# Fitting an antibody to a bacterial cold-shock domain

How should an antibody hold a surface where charged and greasy side chains sit side by side? The target here, a bacterial cold-shock domain (CSD)-containing protein, posed that problem with a short loop of valine and arginine, close to strands bearing glutamates and aromatic rings. Covering the greasy parts risks cutting the charged ones off from water.

Target sequence: MPPRAAGTVRWFDGSRGYGYIRSENGQEIFVHYTSIMGGGIQNLHEGDRVEFALEETVRGLQATQVVRLN

Starting antibody Fv: VH: EVQLVQSGAEVKKPGESLKISCKGSGYTFTNSAIGWVRQMPGKGLEWMGDIDLKPSFITYSEKFKVQVTISADKSISTAYLQWSSLKASDTAMYYCARLTLIIRNGKKEWKVYWGQGTLVTVSS VL: DIVMTQTPLSLSVTPGQPASISCRSSQSLLESLGNTYLHWYLQKPGQSPQLLIYKVSNRASGVPDRFSGSGSGTDFTLKISRVEAEDVGVYYCSQLNMFSSTFGQGTKVEIK

All structures and outcomes came from computational prediction, with nothing measured in a lab. Numbering is sequential along each chain. Binder residues are marked VH or VL, and unmarked residues belong to the target.

At the start, VH L99 and VH W110 lay against the loop's V58, while VH D50 and VH D52 formed salt bridges with R59. VH K108 and VL K55 paired with E56, and VH F57 and VL F99 met the aromatic patch around F30. Each mutant was compared with the reference, meaning the best design up to that point.

## Mutant 1: VL L96→I

Under VL L96→I, the predicted interface became stronger. The CDR-L3 leucine had touched V58 and R59, whereas isoleucine, which branches closer to the backbone, touched only R59. VL M98 also lost its backbone hydrogen bond to R59, so the contacts did not explain the gain. This mutant became the reference.

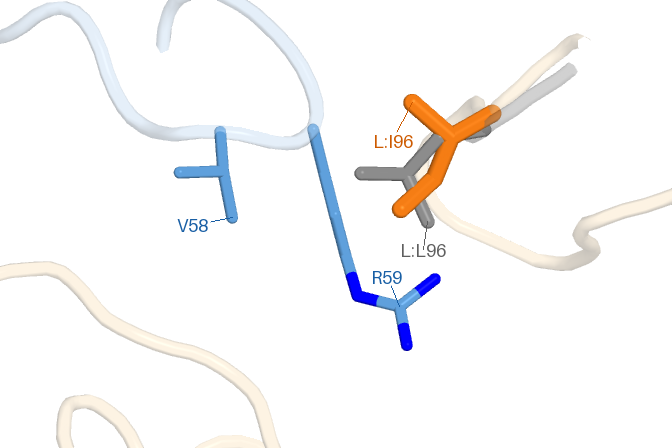
VL L96→I beside V58 and R59, with the old side chain gray, the new one orange and target residues blue. The close-ups each come from a single predicted structure, whose polar contacts are dashed; the discussion ignores those that don't recur across predictions.

## Mutant 2: VH D52→E and VL L33→D

The binder was altered by VH D52→E and VL L33→D, and its modelled grip loosened. In CDR-H2, the longer glutamate gave up the salt bridge to R59 and only grazed it. In CDR-L1, aspartate stayed against L61 but traded packing on Q27 for a backbone hydrogen bond. VL Y37 lost its hydrogen bond to E56, although VL M98 regained its bond to R59. Either swap could have been responsible, and neither was kept.

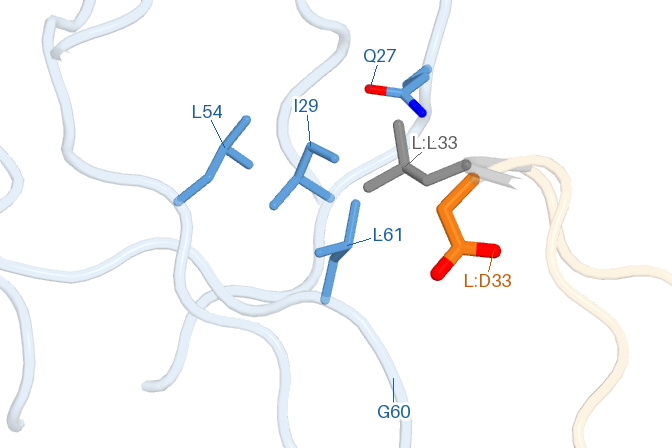
VL L33→D with target Q27, I29 and L61.

## Mutant 3: VH D52→Y and VH T100→W

According to the prediction, VH D52→Y with VH T100→W made the binder far worse at holding the target. The aspartate had paired with R59, while the CDR-H3 threonine had merely brushed V58. The mutant could not be placed reliably, so crowding of the target loop by the large rings was only a possible explanation. The reference stood.

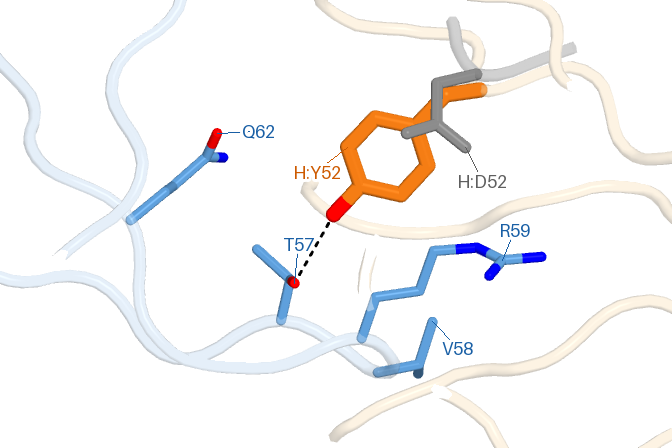
VH D52→Y near target T57, V58, R59 and Q62.

## Mutant 4: VH D50→Y and VL I96→F

Carrying VH D50→Y and VL I96→F, the modelled complex appeared far less stable than the reference. Both old side chains had rested against R59, with the aspartate also balancing its charge. Aromatic rings may have left the arginine too little room, but no trustworthy binding geometry emerged to confirm that. Both swaps were dropped.

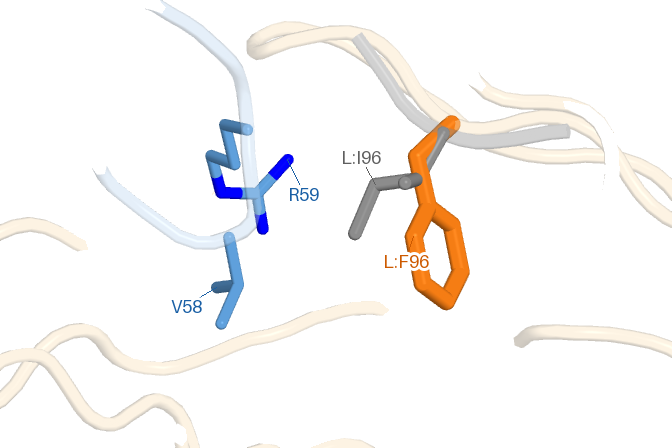
VL I96→F laid onto the earlier design's pose, beside target V58 and R59.

## Mutant 5: VH A33→N and VH P55→I

Incorporating VH A33→N and VH P55→I boosted predicted affinity. In CDR-H1, asparagine packed against V58, which alanine had scarcely reached. In CDR-H2, isoleucine took over proline's contact with H32. Nearby, VH K54 gained a salt bridge to E55 as VH D52 lost its bridge to R59. Fuller packing or a backbone freed from proline's ring may have helped, and the swaps entered the reference together.

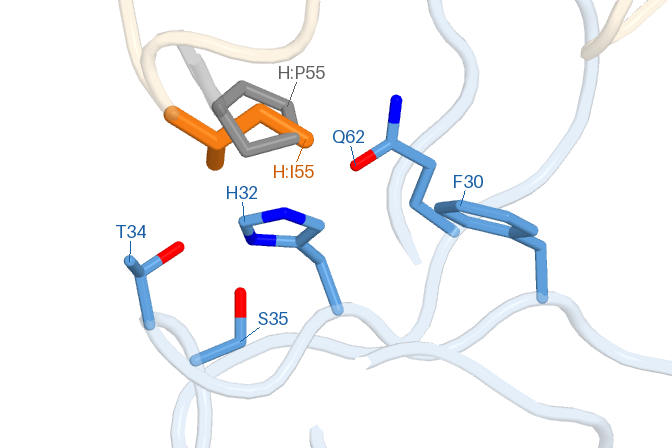
VH P55→I with target F30, H32 and T34.

## Mutant 6: VH I55→L and VL K55→R

Under VH I55→L and VL K55→R, the computed interface became weaker. Both swaps were conservative: leucine still lay against H32, and the CDR-L2 arginine preserved the salt bridge to E56. VH T59 stopped packing against R59, but the contacts otherwise offered little explanation. The reference was unchanged.

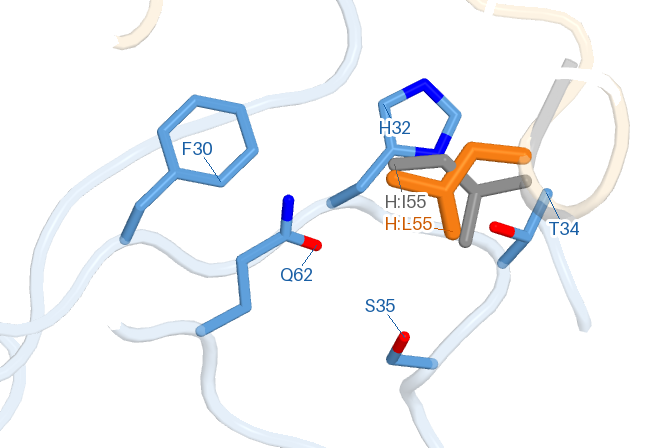
VH I55→L with target F30, H32 and T34.

## Mutant 7: VH D50→Y and VH D52→L

With VH D50→Y and VH D52→L, the binder's predicted grip loosened greatly. VH D50 had formed a salt bridge with R59, and VH D52 a hydrogen bond with Q62. Bulkier, greasier side chains plausibly suited this polar corner poorly, though the new structure was too uncertain to show contacts. Neither swap was carried forward.

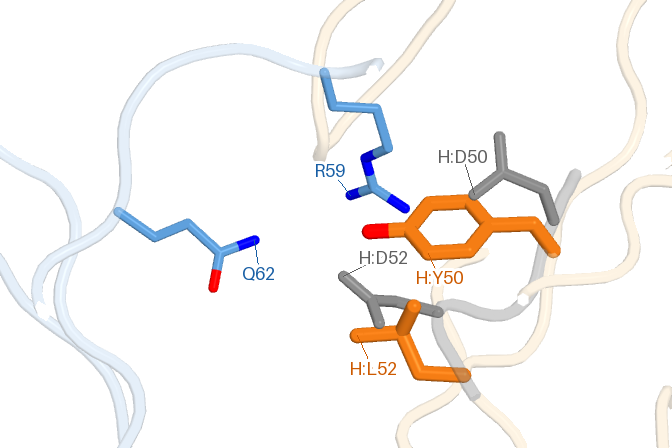
VH D50→Y and VH D52→L laid onto the earlier design's pose, near target R59 and Q62.

## Mutant 8: VH N33→W and VL S32→L

In the prediction, VH N33→W with VL S32→L left the binder far worse at holding the target. Tryptophan kept asparagine's contact with V58 and extended to R59. Leucine gave up serine's hydrogen bond to the E28 backbone, instead meeting N25 and L54 and bonding through its own backbone to Q27. VH T59 lost its hold on R59, and VL M98 its packing on Q62, suggesting that the added bulk shifted the binder. The pair was discarded.

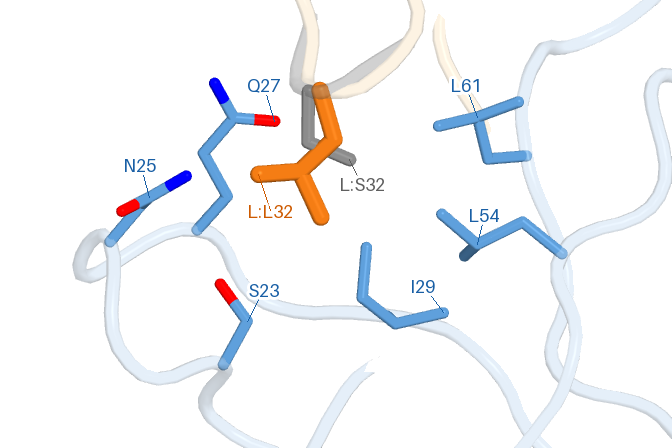
VL S32→L near target N25, Q27 and L54, with the old binder laid onto the new pose.

## Mutant 9: VL S32→H and VL N97→E

Carrying VL S32→H and VL N97→E, the computed complex appeared less stable than the reference. Histidine only skimmed E28, where serine had bonded to the backbone. The CDR-L3 glutamate retained asparagine's main-chain hydrogen bond to R59, while neighbouring VL M98 came away from G60. Losing serine's bond was a plausible cost, though it was not tested alone. The reference stayed.

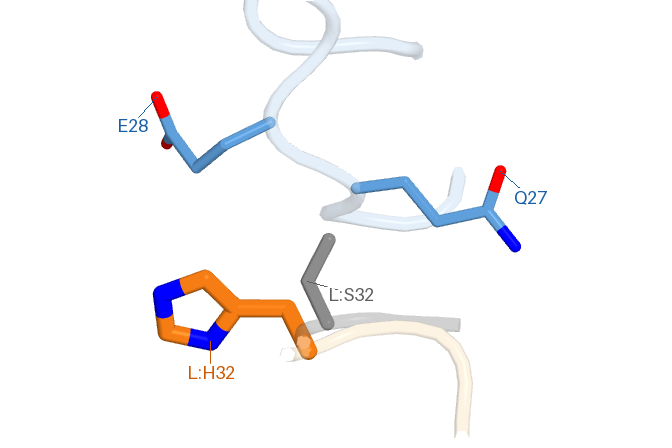
VL S32→H beside target Q27 and E28.

## Mutant 10: VH F57→Y and VH W110→L

Incorporating VH F57→Y and VH W110→L raised predicted affinity. Tyrosine covered Y18, F30 and H32 just as phenylalanine had, and leucine kept tryptophan's contact with V58. Elsewhere in CDR-H3, VH L101 reached V58, and VH K108 exchanged its salt bridge with E56 for a hydrogen bond to that residue's backbone. The smaller leucine may have let the loop settle differently, but the credit belonged to the pair, which became part of the reference.

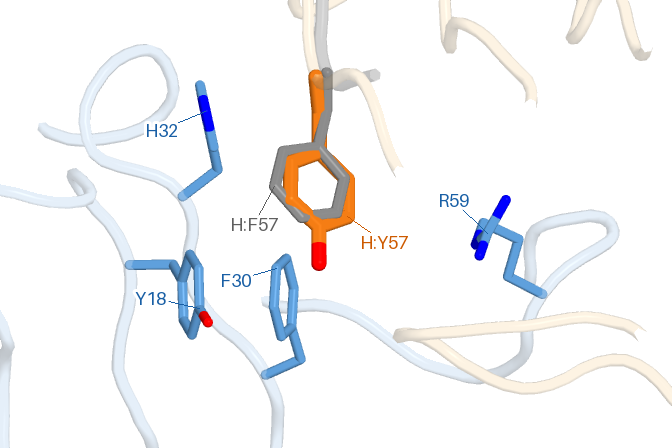
VH F57→Y with target Y18, F30 and H32.

## Mutant 11: VL M98→P

VL M98→P weakened predicted binding. The flexible CDR-L3 methionine had touched F30 and the stretch from R59 to Q62, whereas proline reached only F30. Its short ring probably could not span the gap between the aromatic patch and the target loop, and it may also have constrained the backbone. Methionine was retained.

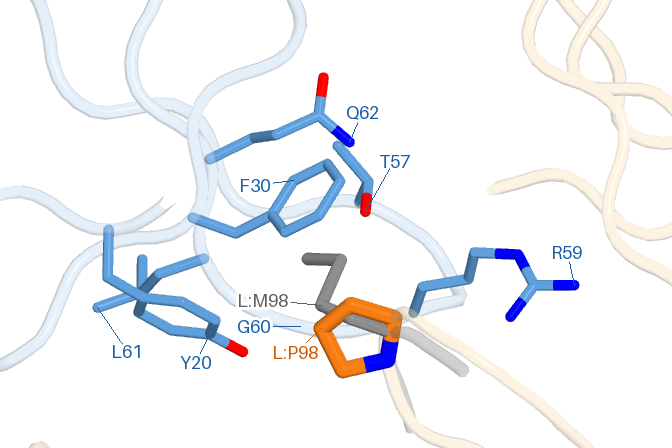
VL M98→P among target F30, R59, G60, L61 and Q62.

## Mutant 12: VH Y57→T and VL M98→Y

Under VH Y57→T and VL M98→Y, the modelled interface became weaker. Threonine made a hydrogen bond to H32 but surrendered the ring's packing across Y18, F30 and H32. The new VL tyrosine kept most of methionine's contacts and added hydrogen bonds to T57, R59, G60 and L61. Meanwhile, VL F99 stopped packing against F30, and VH T59 against R59. Lost aromatic packing may have outweighed the new bonds, and both swaps were set aside.

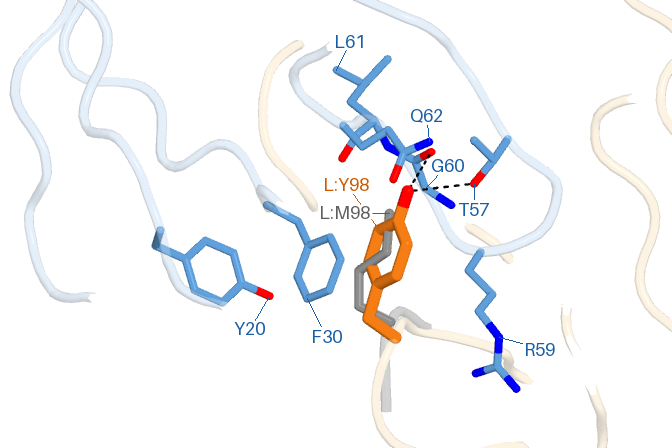
VL M98→Y among target F30, T57, R59, G60 and L61.

## Mutant 13: VL S32→R and VL N97→E

The binder was altered by VL S32→R and VL N97→E, and its computed grip loosened. Arginine still lay against Q27, but bonded to the backbone of G26 instead of E28 and brought its positive charge near R22, a likely source of repulsion. Glutamate again preserved the backbone bond to R59, while VH L110 lost its packing on V58. Neither swap was adopted.

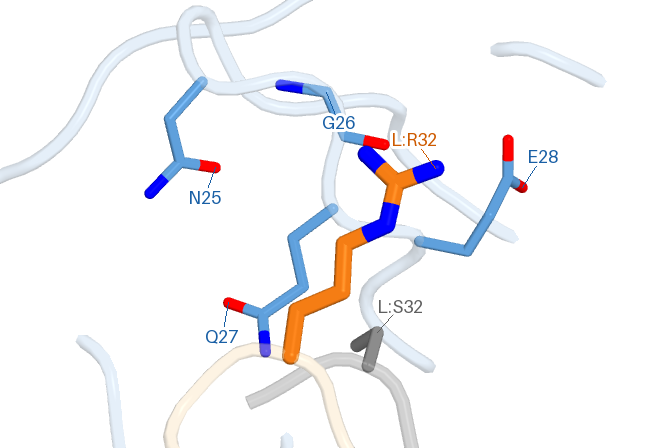
VL S32→R beside target G26, Q27 and E28.

## Mutant 14: VL S32→D and VL F99→Y

According to the prediction, VL S32→D with VL F99→Y made the binder worse at holding the target. Aspartate remained against Q27 but lost the bond to the E28 backbone, perhaps because a carboxylate cannot donate a hydrogen bond as serine can. In CDR-L3, tyrosine kept contact with Y20 and added a hydrogen bond to it, but no longer packed against Y18 or F30. Either loss could have mattered, and the reference held.

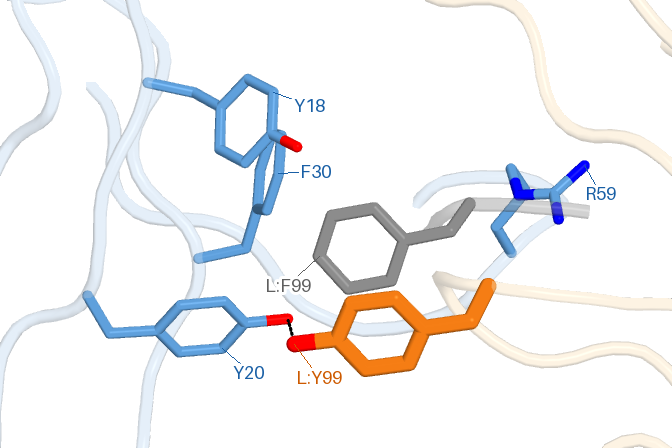
VL F99→Y with target Y18, Y20 and F30.

## Mutant 15: VH L101→W

Carrying VH L101→W, the modelled complex appeared about as stable as the reference. Like leucine, the CDR-H3 tryptophan lay along E56, T57 and V58, and it added a hydrogen bond to the T57 backbone. VH K108 recovered its salt bridge to E56, but packing was lost between VH L110 and V58 and between VL S32 and Q27. Gains and losses seemed to cancel, so leucine stayed.

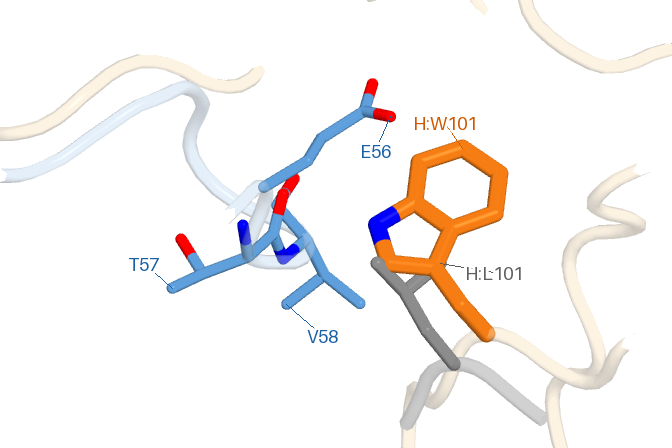
VH L101→W alongside target E56, T57 and V58.

## Mutant 16: VL L33→S

Incorporating VL L33→S boosted predicted affinity. Serine kept leucine's contact with L61 and let go of Q27. Its CDR-L1 neighbours gained contacts: VL S32 packed against E28, and VL N35 formed a hydrogen bond with E56. A small, uncharged side chain may have let the whole loop sit more snugly. This mutant became the reference.

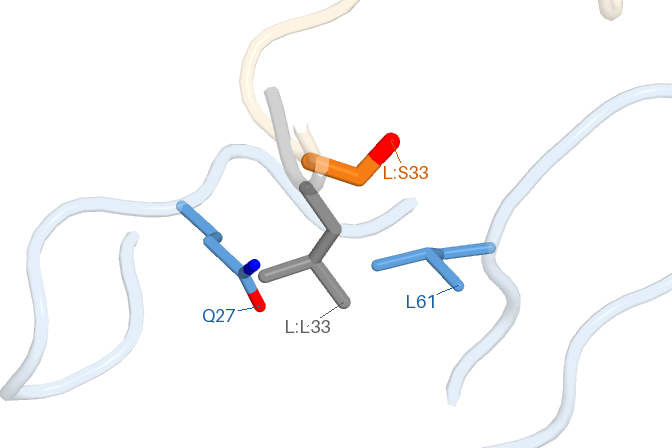
VL L33→S near target Q27 and L61.

## Mutant 17: VH D50→Q

VH D50→Q left predicted binding essentially unchanged. Neutral glutamine rested against R59 in place of aspartate's salt bridge, so the charge seemed dispensable here. That hinted that the large losses in the VH D50→Y mutants came from tyrosine's bulk or from the accompanying swaps. The reference kept aspartate.

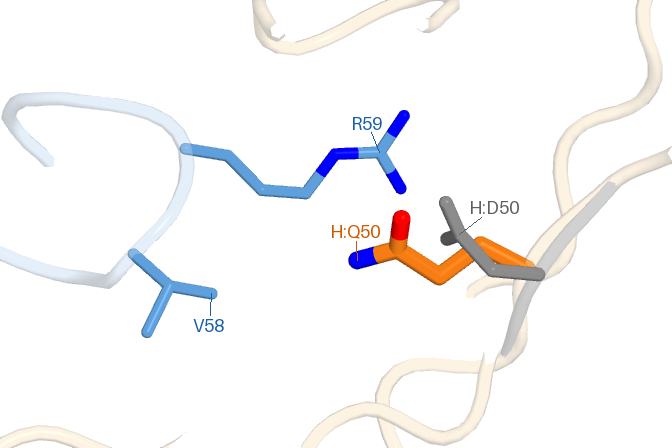
VH D50→Q beside target V58 and R59.

## Mutant 18: VH N33→H

Under VH N33→H, the predicted interface became neither clearly stronger nor weaker. Histidine preserved asparagine's contact with V58 and also reached R59, while the backbone of VH I55 gained hydrogen bonds to H32 and T34. The contacts did not reveal why these additions brought no benefit. Asparagine stayed.

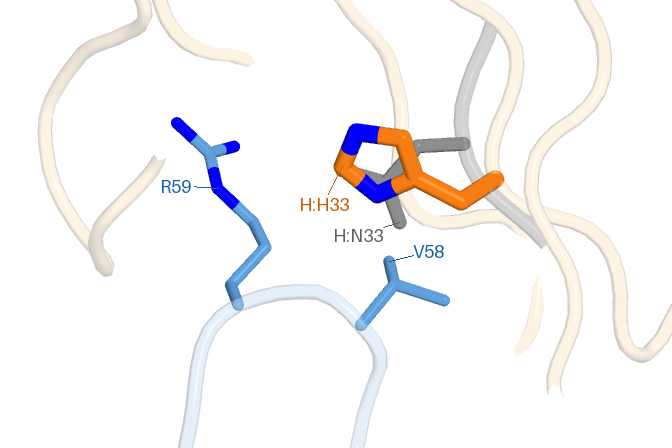
VH N33→H beside target V58 and R59.

## The best design in the series

Mutant 16 ranked highest, with far stronger predicted binding than the start and a confidently modelled interface. It carried VH A33→N, VH P55→I, VH F57→Y, VH W110→L, VL L33→S and VL L96→I.

Its sequence: VH: EVQLVQSGAEVKKPGESLKISCKGSGYTFTNSNIGWVRQMPGKGLEWMGDIDLKISYITYSEKFKVQVTISADKSISTAYLQWSSLKASDTAMYYCARLTLIIRNGKKELKVYWGQGTLVTVSS VL: DIVMTQTPLSLSVTPGQPASISCRSSQSLLESSGNTYLHWYLQKPGQSPQLLIYKVSNRASGVPDRFSGSGSGTDFTLKISRVEAEDVGVYYCSQINMFSSTFGQGTKVEIK

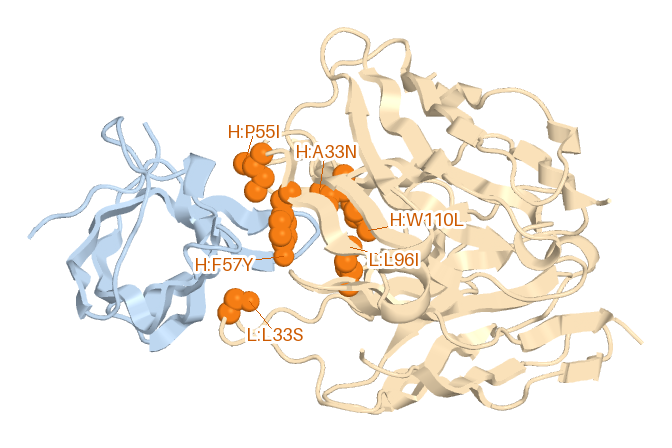
The whole final complex, with the target pale blue, the binder pale orange and side chains that differ from the start as orange spheres.

## What this target wants from a binder

The predictions favored enclosing the V58–R59 loop with medium-sized side chains. VH L99, VH L101, VH L110 and VH N33 surrounded V58. R59 met VL I96, VH T59, the backbone of VL N97 and VH D50, where glutamine served about equally well. The target's glutamates found positive or polar partners: VH K54 for E55, and VL K55, VL N35 and VL Y37 for E56.

Over the aromatic patch of Y18, Y20, F30 and H32, the favored design placed the rings of VH Y57 and VL F99, with VH I55 alongside and flexible VL M98 bridging to the loop. Near Q27, E28 and L61, the predictions preferred the small, neutral VL S32 and VL S33.

The clearest single swap to avoid was VL M98→P. Paired swaps, where blame was less certain, also argued against replacing VL S32, removing the ring of VH Y57, or crowding the target loop with large aromatics at VH 33, VH 50, VH 52 or VL 96. Extra hydrogen bonds alone did not guarantee better predicted binding, which seemed to depend more on whether a side chain let its neighbours fit too.